The surface this binder covers is a mixed one. Part of it is greasy, built from phenylalanine, proline, isoleucine and methionine side chains. Running through it are several glutamates, which carry negative charge, along with tyrosines that offer both a ring and a hydroxyl. The target is the type II toxin-antitoxin system antitoxin MqsA family protein from Thermophilibacter provencensis, and the binder is a minibinder of 79 residues. Antitoxins of this kind neutralize a partner toxin.

The binding labels here rest on how interfaces score in predicted structures, so contacts and outcomes alike are computed, not measured.

Target sequence: MFCPECGAELRETCETMREAYRGEEFFIEGIRHNQCDSCGEYMIDINDEVELTRRIHEEYARRHDLLSPAEIRSIRTSLGVSQKQFEVMLGVSSPTVSRWETGYMQQTLMADNLMRLVGQVPGAATLLMRRASVTPRKTPVIDFPPGPGASPAREA

Starting binder sequence: MRDYEGMSEEELDEAIEELQEEALRKGLLLTVSEDEEGYTFTLKVRSPDGTFRPKRVFAVRAKTKAEGLREVREFLARL

Co-folded model of the target and the binder:
């Protein structure tokens, strides 16, 4: 395999990769890629690129105390909303929430702060659901008893 | 499979544009460059939010546009 930039032969390797992301440097071990030792470019299989990206995002989130993909999913599922509903509530495009929850996209600090408020501040989620005309797909865990006249039990 | 070898130059350019749109739907940027020896077809993973530079996941040197289109088409079909 030859480098498309300079024509030198590429070397398959799993050597540590140095990647710049949002003005910081990251050193990611064990990702298969094809390195050009002449010009410094590389080629990477698409599945290995997905993993490289996820690892950079994971380390960035650790450095900056951002919510992990699992924590974002936990906030959303606790509210009983789908990924699409969460996107409407937060004002982000589809499929942003899916990409956050898989780690393929890193949320901005503003989105991170908003999700923390939604998960921790009483009434914040309700406000956003009302503004966005979102109805939860699952009944929230009991903080309030159901009102009189609730629908028949098997759908409960 | 499309038969690119029988196409006119205009039809080949149209096929490149169609394949660029298909690649974009898969999150990939297809570029084609020409030099005195032929063409280079390159696919890069596009950053969905623009926060990292595109990363090269496929490249082929081809003597004709038809050859390059076939190679890219086969790559995209395996995804």
């Amino acid at each position: 395999m030859f480098c498309p930039e300079c024509g030198a032969e590429l070397r398959e390797t799993c050597e540590t990769m140095r990647e710049a992301y949002r003005g910081e440097e990251f050193f990611i071990e064990g990702i298969r890629h094809n390195q050009c030792d002449s010009c410094g470019e590389y080629m990477i299989d698409i599945n290995d690129e997905v993993e490289l990206t996820r690892r950079i995002h994971e380390e960035y989130a650790r450095r900056h105390d951002l919510l992990s993909p699992a924590e974002i999913r936990s906030i959303r599922t606790s509210l009983g909303v789908s990924q699409k509903q969460f996107e409407v509530m937060l004002g982000v495009s589809s499929p942003t929430v899916s990409r956050w929850e898989t780690g393929y996209m890193q949320q901005t600090l503003m989105a991170d702060n908003l999700m923390r408020l939604v998960g921790q501040v009483p009434g914040a989620a309700t406000l956003l659901m009302r503004r966005a005309s979102v109805t939860p797909r699952k009944t929230p865990v009991i903080d309030f008893p159901p009102g009189p006249g609730a629908s028949p039990a098997r759908e409960a | 499979m499309r038969d690119y070898e029988g196409m006119s130059e205009e039809e080949l350019d149209e096929a490149i544009e169609e394949l660029q749109e298909e690649a974009l739907r898969k999150g990939l940027l297809l570029t084609v460059s020409e030099d005195e020896e032929g063409y280079t077809f390159t696919l890069k993973v596009r950053s969905p939010d623009g926060t990292f530079r595109p990363k090269r996941v496929f490249a082929v040197r081809a003597k004709t546009k038809a050859e390059g289109l076939r190679e890219v088409r086969e790559f995209l079909a395996r995804l």

In the starting model, the binder's third strand does much of the work. Its Arg56 reaches target Glu5 and Glu41, and its Val57 rests on Ile44 and Ile46. A loop before that strand brings Phe52 to Thr53 on a target helix, and the binder's C-terminal Leu79 sits against Ile46. Each mutant below is compared with the running best at that point.

### Mutant 1: F52V, R56D, L79E

Q: Phe52, in a binder loop, touches target Thr53. Arg56, in strand 3, forms salt bridges with Glu5 and Glu41, lies against Pro4 and Met43, and makes a backbone hydrogen bond with Ile44. Leu79 touches Ile46. What happens when these become valine, aspartate and glutamate?

A: The mutant is expected to be a much weaker binder, and the starting design remains the running best. The model no longer places the binder reliably, so there are no new contacts to read. One likely factor is that Asp56 brings negative charge to a site lined with target glutamates, but the three edits cannot be separated.

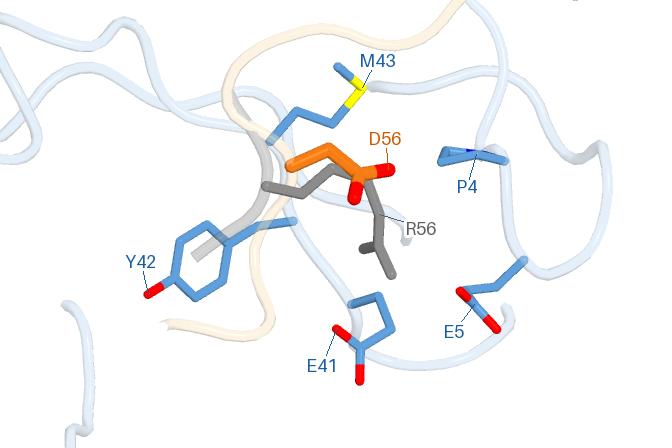
Close-up of R56D laid onto the earlier pose, with the old side chain gray, the new one orange and target residues Pro4, Glu5, Glu41, Tyr42 and Met43 blue. Each close-up shows one of several predicted models, with close polar atoms joined by dashes; only those that persist from model to model count as bonds in the text.

### Mutant 2: L28R

Q: Leu28 lies in the binder's first strand and has no steady contact with the target. Does it matter if it becomes a long, charged arginine?

A: It is predicted to be severely damaging, so the running best is unchanged. The binder loses its dependable placement. Since Leu28 hardly meets the target, the harm probably comes from within the binder, where a charge may suit the surroundings of a greasy leucine poorly.

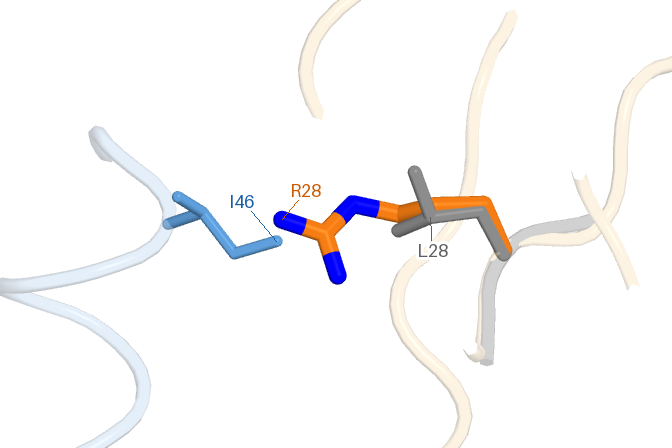
Close-up of L28R laid onto the earlier pose, with target Ile46.

### Mutant 3: R56S

Q: Arg56 returns as a single edit. It holds salt bridges with target Glu5 and Glu41, contacts Pro4 and Met43, and pairs with Ile44 through its backbone. Serine is small and uncharged. Can it stand in?

A: Yes: the edit is predicted to strengthen binding, and this mutant becomes the running best. Ser56 keeps only the backbone hydrogen bond with Ile44. Nearby, binder Lys44 gains a salt bridge with Glu5, while Thr40 and Thr42 settle against Phe2 and Pro4. These gains may offset the lost arginine contacts, though the contacts alone do not fully explain an improvement.

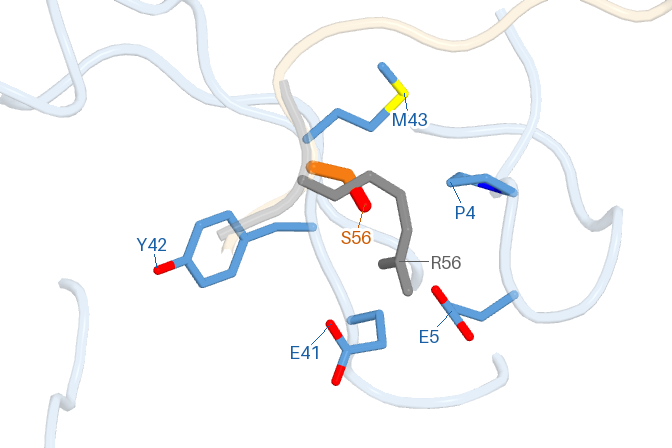
Close-up of R56S, with target residues Pro4, Glu5, Glu41, Tyr42 and Met43.

### Mutant 4: K44A, D49N, R61W

Q: In the running best, Lys44 (strand 2) forms a salt bridge with target Glu5, Asp49 (loop) forms one with Arg22, and Arg61 (strand 3) lies against Phe2. What follows if they become alanine, asparagine and tryptophan?

A: The mutant is expected to be a far weaker binder and is set aside. No trustworthy pose emerges. Two edits remove charges that were paired with opposite charges on the target, which plausibly contributes, but the share of each edit is unknown.

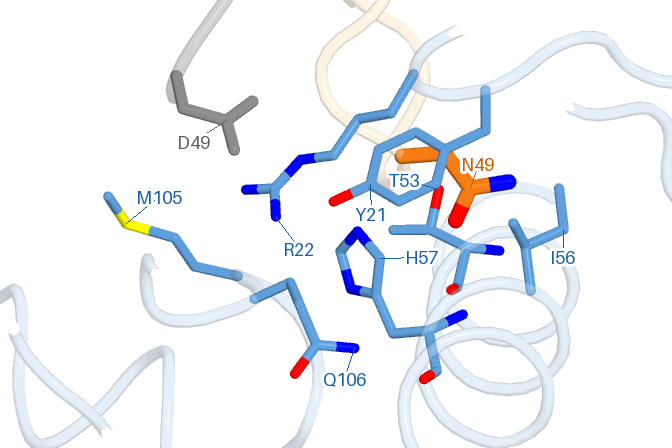
Close-up of D49N laid onto the earlier pose, with target residues Tyr21, Arg22, Thr53, Ile56, His57, Met105 and Gln106.

### Mutant 5: E10D

Q: Glu10 sits in the binder's first helix, without steady target contact. Aspartate keeps the negative charge on a shorter side chain. Does binding notice?

A: The edit is predicted to be tolerated, with no real change, and the running best stays. Asp10 makes no steady target contact either, which fits a conservative swap away from the interface.

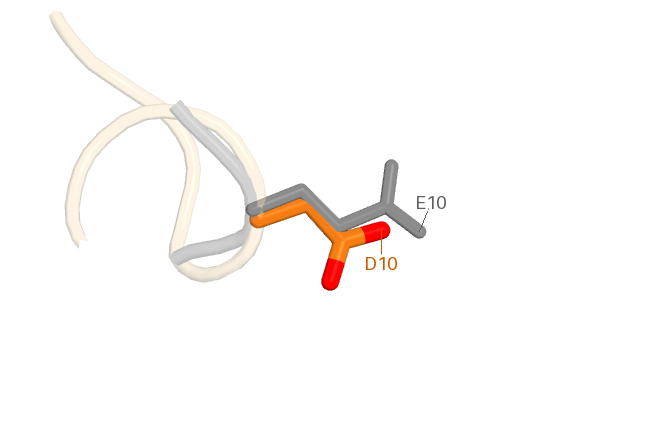
Close-up of E10D, where no target residue is close enough to be drawn.

### Mutant 6: F52I

Q: In the running best, Phe52 rests against target Tyr21, Thr53, Ile56 and His57. Isoleucine is also greasy but has no ring. Is the ring needed?

A: Apparently not: the edit is predicted to be tolerated, leaving binding about level and the running best in place. Ile52 touches the same four residues, and binder Lys55 gains a salt bridge with Glu19. Keeping a greasy side chain here is probably enough to hold those contacts.

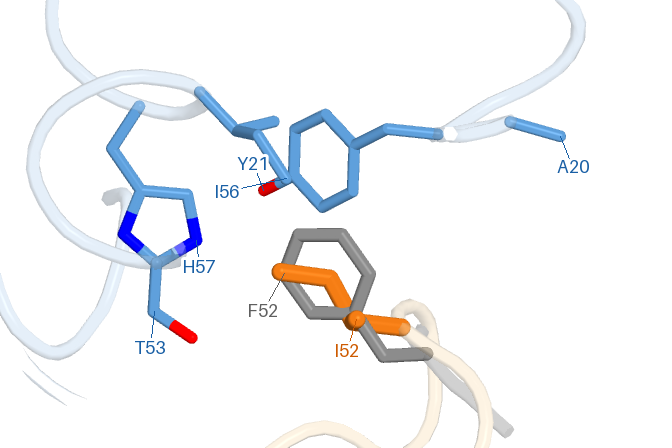
Close-up of F52I, with target residues Ala20, Tyr21, Thr53, Ile56 and His57.

### Mutant 7: R53Q, A59I, R61M

Q: Arg53, in the loop, forms a salt bridge with target Glu41. In strand 3, Ala59 sits against Pro4 and Met43, and Arg61 against Phe2. What if they become glutamine, isoleucine and methionine?

A: This combination is predicted to impair binding badly, and the running best holds. The interface cannot be modelled with confidence. The larger Ile59 may crowd a spot that suited a small alanine, but nothing here isolates it from the two arginine edits.

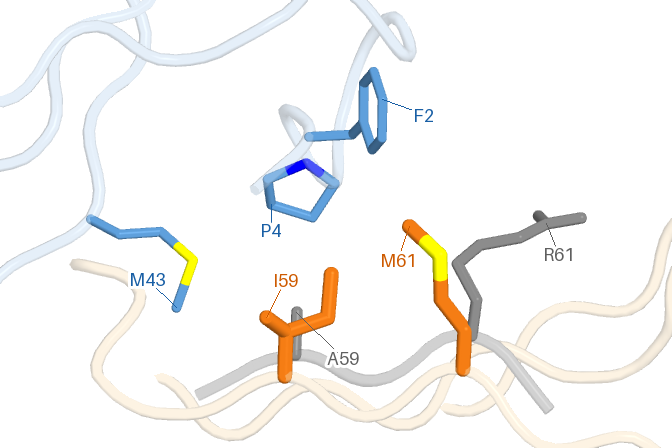
Close-up of A59I and R61M, with target residues Phe2, Pro4 and Met43.

### Mutant 8: F52Y

Q: Phe52 still meets target Tyr21, Thr53, Ile56 and His57. Tyrosine keeps the ring and adds a hydroxyl. Does that polar group help?

A: It is predicted to be tolerated, neither better nor worse to any clear degree, so the running best is kept. Tyr52 stays against Tyr21 and forms a hydrogen bond with His57, but its contacts with Thr53 and Ile56 are gone. The polar gain and the lost packing may roughly cancel.

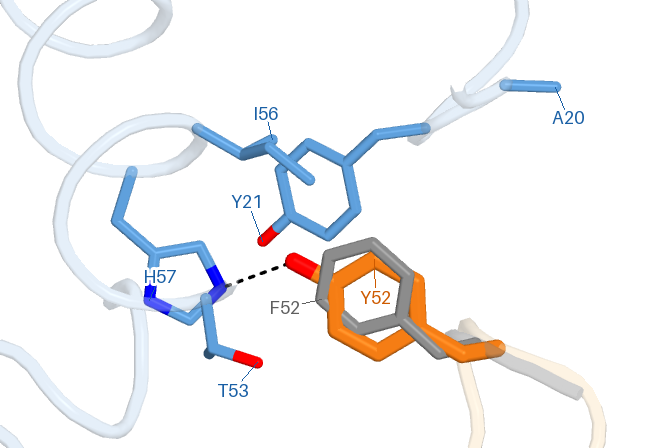
Close-up of F52Y, with target residues Ala20, Tyr21, Thr53, Ile56 and His57.

### Mutant 9: K55L, V60S, R61A

Q: All three positions lie in strand 3. Lys55 rests on target Tyr42, Val60 only grazes Phe2, and Arg61 lies against Phe2. How do leucine, serine and alanine fare?

A: The mutant is expected to be a much weaker binder, and the running best is not replaced. Its pose is too uncertain to yield contacts. Losing the positive charge of Lys55 near target glutamates could matter, as could trimming Arg61, but the edits came together.

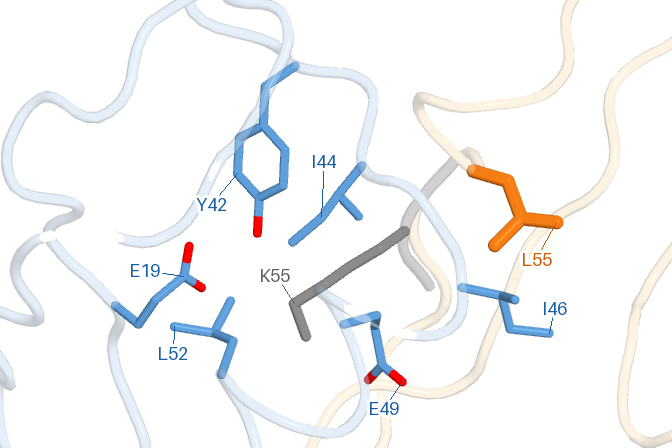
Close-up of K55L laid onto the earlier pose, with target residues Glu19, Tyr42, Ile44, Ile46, Glu49 and Leu52.

### Mutant 10: K44L, R53M, R61W

Q: Lys44 pairs with target Glu5, Arg53 pairs with Glu41, and Arg61 covers Phe2. Here all three positive residues become uncharged, as leucine, methionine and tryptophan. Can greasy contact replace charge?

A: Not in this combination, which is predicted to be highly damaging; the running best stands. Again the model finds no reliable arrangement. Removing three positive charges facing an acidic surface is a plausible cause, without showing which one counts most.

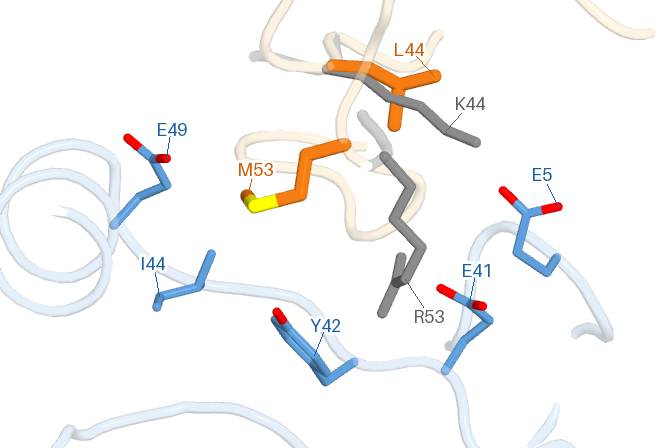
Close-up of R53M and K44L laid onto the earlier pose, with target residues Glu5, Glu41, Tyr42, Ile44 and Glu49.

### Mutant 11: K44P

Q: Now Lys44 changes alone. It sits in strand 2 and forms a salt bridge with target Glu5. What does proline do there?

A: It is predicted to weaken binding greatly, and the running best carries on. The docked arrangement is lost. Proline removes the charge, but it also lacks the backbone hydrogen that strands use for pairing, so damage to the strand itself is a likely reason.

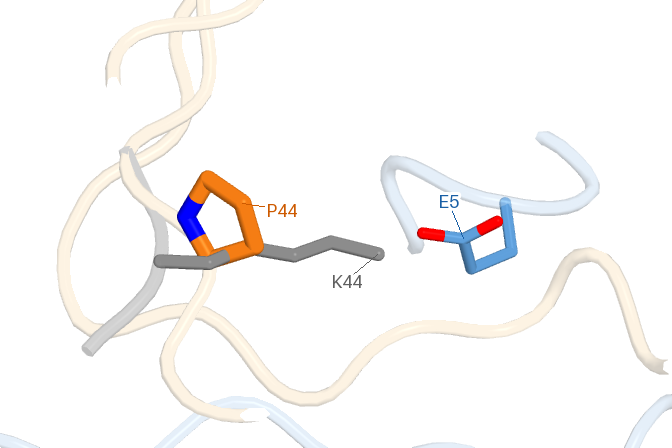
Close-up of K44P laid onto the earlier pose, with target residue Glu5.

### Mutant 12: F52W

Q: Phe52 touches target Tyr21, Thr53, Ile56 and His57. Tryptophan is aromatic too, but larger. Is there room, and is there a benefit?

A: The edit is predicted to be advantageous, and this mutant becomes the running best. Trp52 keeps Tyr21 and Thr53, gives up Ile56 and His57, and reaches Glu49 and Tyr104 instead. Its broader ring system probably lets it bridge the target's helix and the loop holding Tyr104.

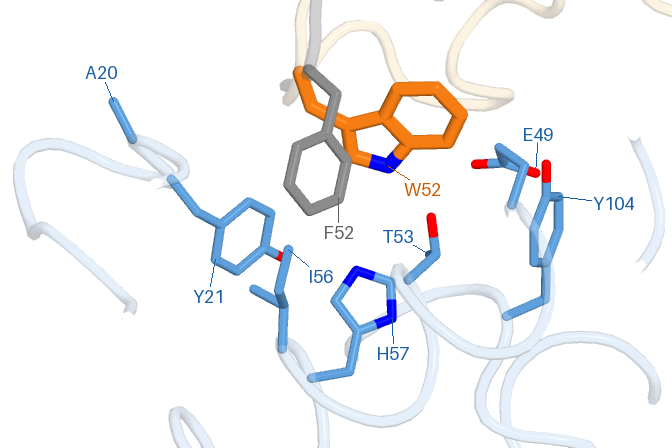
Close-up of F52W, with target residues Ala20, Tyr21, Glu49, Thr53, Ile56, His57 and Tyr104.

### Mutant 13: R53E, S56Y, F58W

Q: Arg53 forms a salt bridge with target Glu41. Ser56 offers only its backbone hydrogen bond with Ile44, and Phe58 (strand 3) just grazes Met43. What do glutamate, tyrosine and tryptophan bring?

A: Together they are predicted to improve binding, giving a new running best. Glu53 has no steady target contact, and Trp58 still only grazes Met43. Tyr56 changes most: it lies against Pro4, Glu5, Glu41 and Met43, hydrogen-bonds to Glu5 and keeps the backbone link with Ile44. Its new contacts make it the likeliest contributor, though the edits were not separated. Lys44 loses its salt bridge with Glu5, so that pairing seems dispensable here.

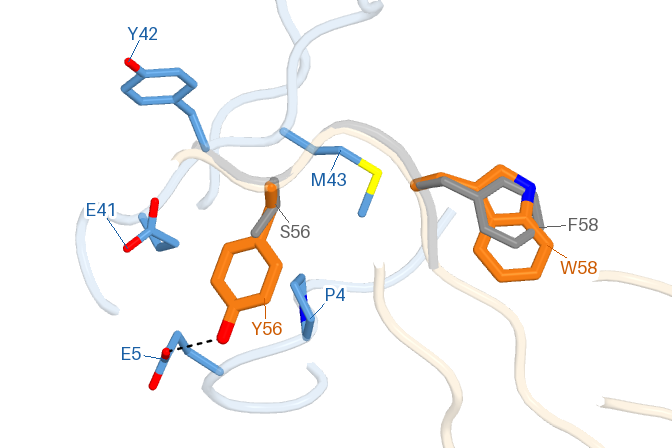
Close-up of S56Y and F58W, with target residues Pro4, Glu5, Glu41, Tyr42 and Met43.

### Mutant 14: Y56W

Q: Tyr56 packs against target Pro4, Glu5, Glu41 and Met43 and hydrogen-bonds to Glu5. Does tryptophan serve as well?

A: It is predicted to be tolerated, with binding much the same, and the running best remains. Trp56 keeps the packing and the backbone hydrogen bond with Ile44 but loses the one to Glu5. The shared aromatic surface probably matters more than that single polar contact.

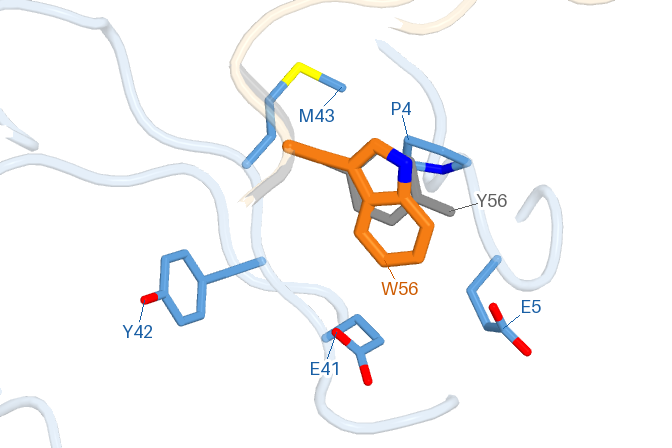
Close-up of Y56W, with target residues Pro4, Glu5, Glu41, Tyr42 and Met43.

### Mutant 15: W52H

Q: Trp52 spans target Tyr21, Glu49, Thr53 and Tyr104. Histidine is a smaller, more polar ring. What does the exchange cost?

A: Little, it seems: the edit is predicted to be tolerated, and the running best is retained. His52 leaves Glu49 and Tyr104 but meets Tyr21, Thr53, Ile56 and His57, with a hydrogen bond to His57. That new set of contacts may make up for the smaller ring.

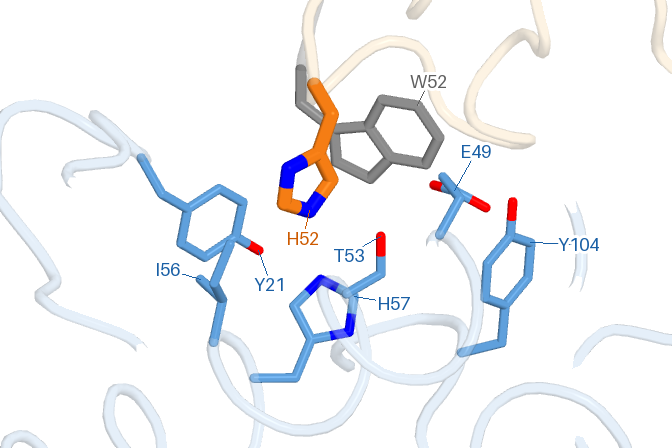
Close-up of W52H, with target residues Tyr21, Glu49, Thr53, Ile56, His57 and Tyr104.

### Mutant 16: L79M

Q: Leu79, at the binder's C-terminus, sits against target Ile46. Will methionine do the same job?

A: The edit is predicted to be tolerated, and the running best does not change. Met79 still touches Ile46, as one would expect when one greasy side chain replaces another.

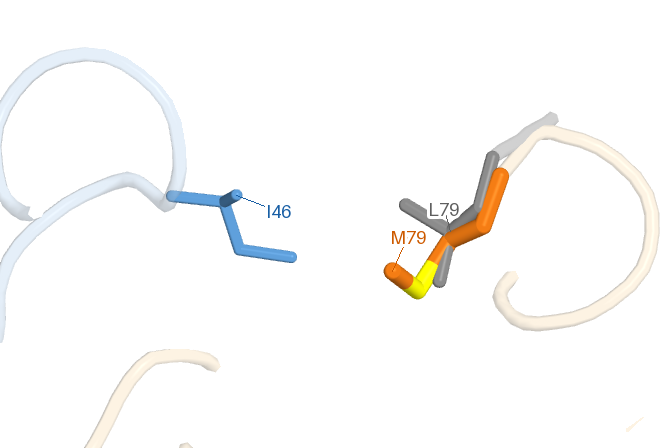
Close-up of L79M, with target residue Ile46.

### Mutant 17: V45R, T51L, L79E

Q: Val45 (strand 2) packs against target Glu49, Thr51 (loop) grazes Tyr21 and Arg22, and Leu79 touches Ile46. How do arginine, leucine and glutamate compare?

A: The mutant is expected to be a far weaker binder, and the running best is kept. Yet Arg45 gains a salt bridge with Glu49 and a hydrogen bond to Tyr104, Leu51 packs more fully on Tyr21 and Arg22, and Glu79 still touches Ile46. The contacts therefore don't explain the drop. A charge placed against greasy Ile46 is one suspect.

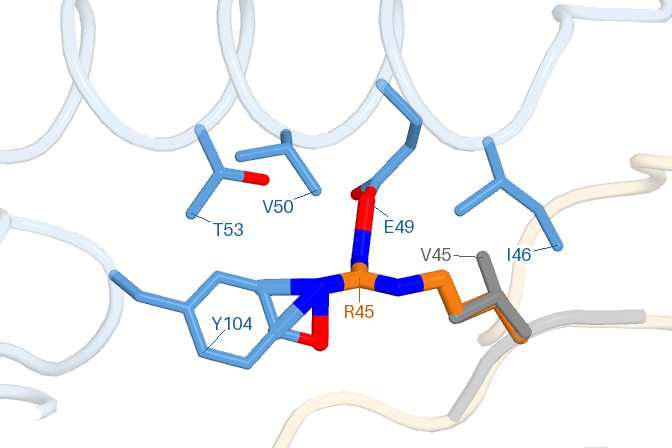
Close-up of V45R, with target residues Ile46, Glu49, Val50, Thr53 and Tyr104.

### Mutant 18: T42W, W58E, L79F

Q: Thr42 (strand 2) grazes target Pro4, Trp58 grazes Met43, and Leu79 packs on Ile46. What if they become tryptophan, glutamate and phenylalanine?

A: The combination is predicted to weaken binding, and the running best is unchanged. Trp42 packs on Pro4 and Met43, and Phe79 holds Ile46, but binder Thr40, Ala59 and Arg61 all lose Phe2. Bulky Trp42 may disturb that neighboring patch, though the edits cannot be told apart.

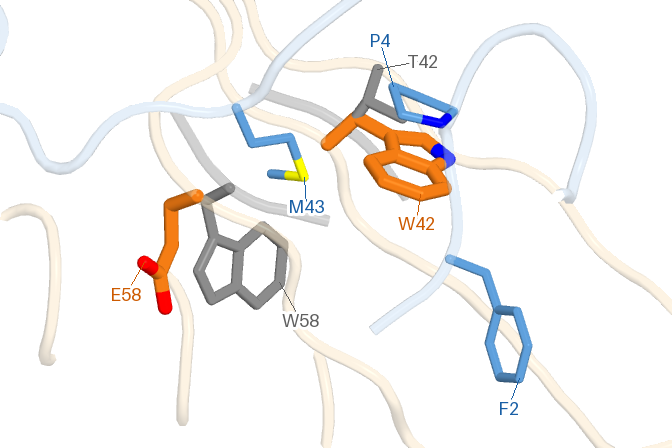
Close-up of T42W and W58E, with target residues Phe2, Pro4 and Met43.

### Where the design ends up

The overall best is mutant 13, which carries F52W, R53E, R56Y and F58W relative to the start. It is expected to be a far stronger binder than the starting design, and its modelled interface is confident.

Final binder sequence: MRDYEGMSEEELDEAIEELQEEALRKGLLLTVSEDEEGYTFTLKVRSPDGTWEPKYVWAVRAKTKAEGLREVREFLARL

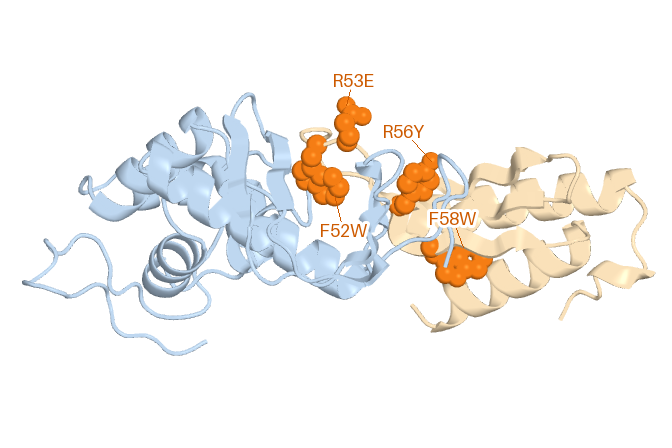
The whole final complex, with the target pale blue, the binder pale orange and the side chains that differ from the start shown as orange spheres.

### What this target wants from a binder

The predictions favor a broad aromatic side chain at binder position 52, facing Tyr21, Glu49, Thr53 and Tyr104. Tryptophan improves on phenylalanine there, while isoleucine, tyrosine and histidine are tolerated in single swaps.

At position 56, beside Pro4, Glu5, Glu41 and Met43, serine is favored over arginine even though it gives up salt bridges. Tyrosine then arrives with a further gain, though in company, and tryptophan matches it. An aromatic residue looks suitable, and the hydrogen bond to Glu5 looks optional. Aspartate is best avoided near those glutamates, though it was seen only in a group.

Position 79 wants a greasy side chain against Ile46. Leucine and methionine serve equally, while glutamate appears in two strongly weakened combinations without being isolated. Arg61, which covers Phe2, is best left alone: every combination that replaces it fares badly, though its own share is unknown.

Finally, protect the binder's own framework. Proline at position 44 and arginine at position 28 are each predicted to be very damaging alone, and position 28 does not even touch the target steadily.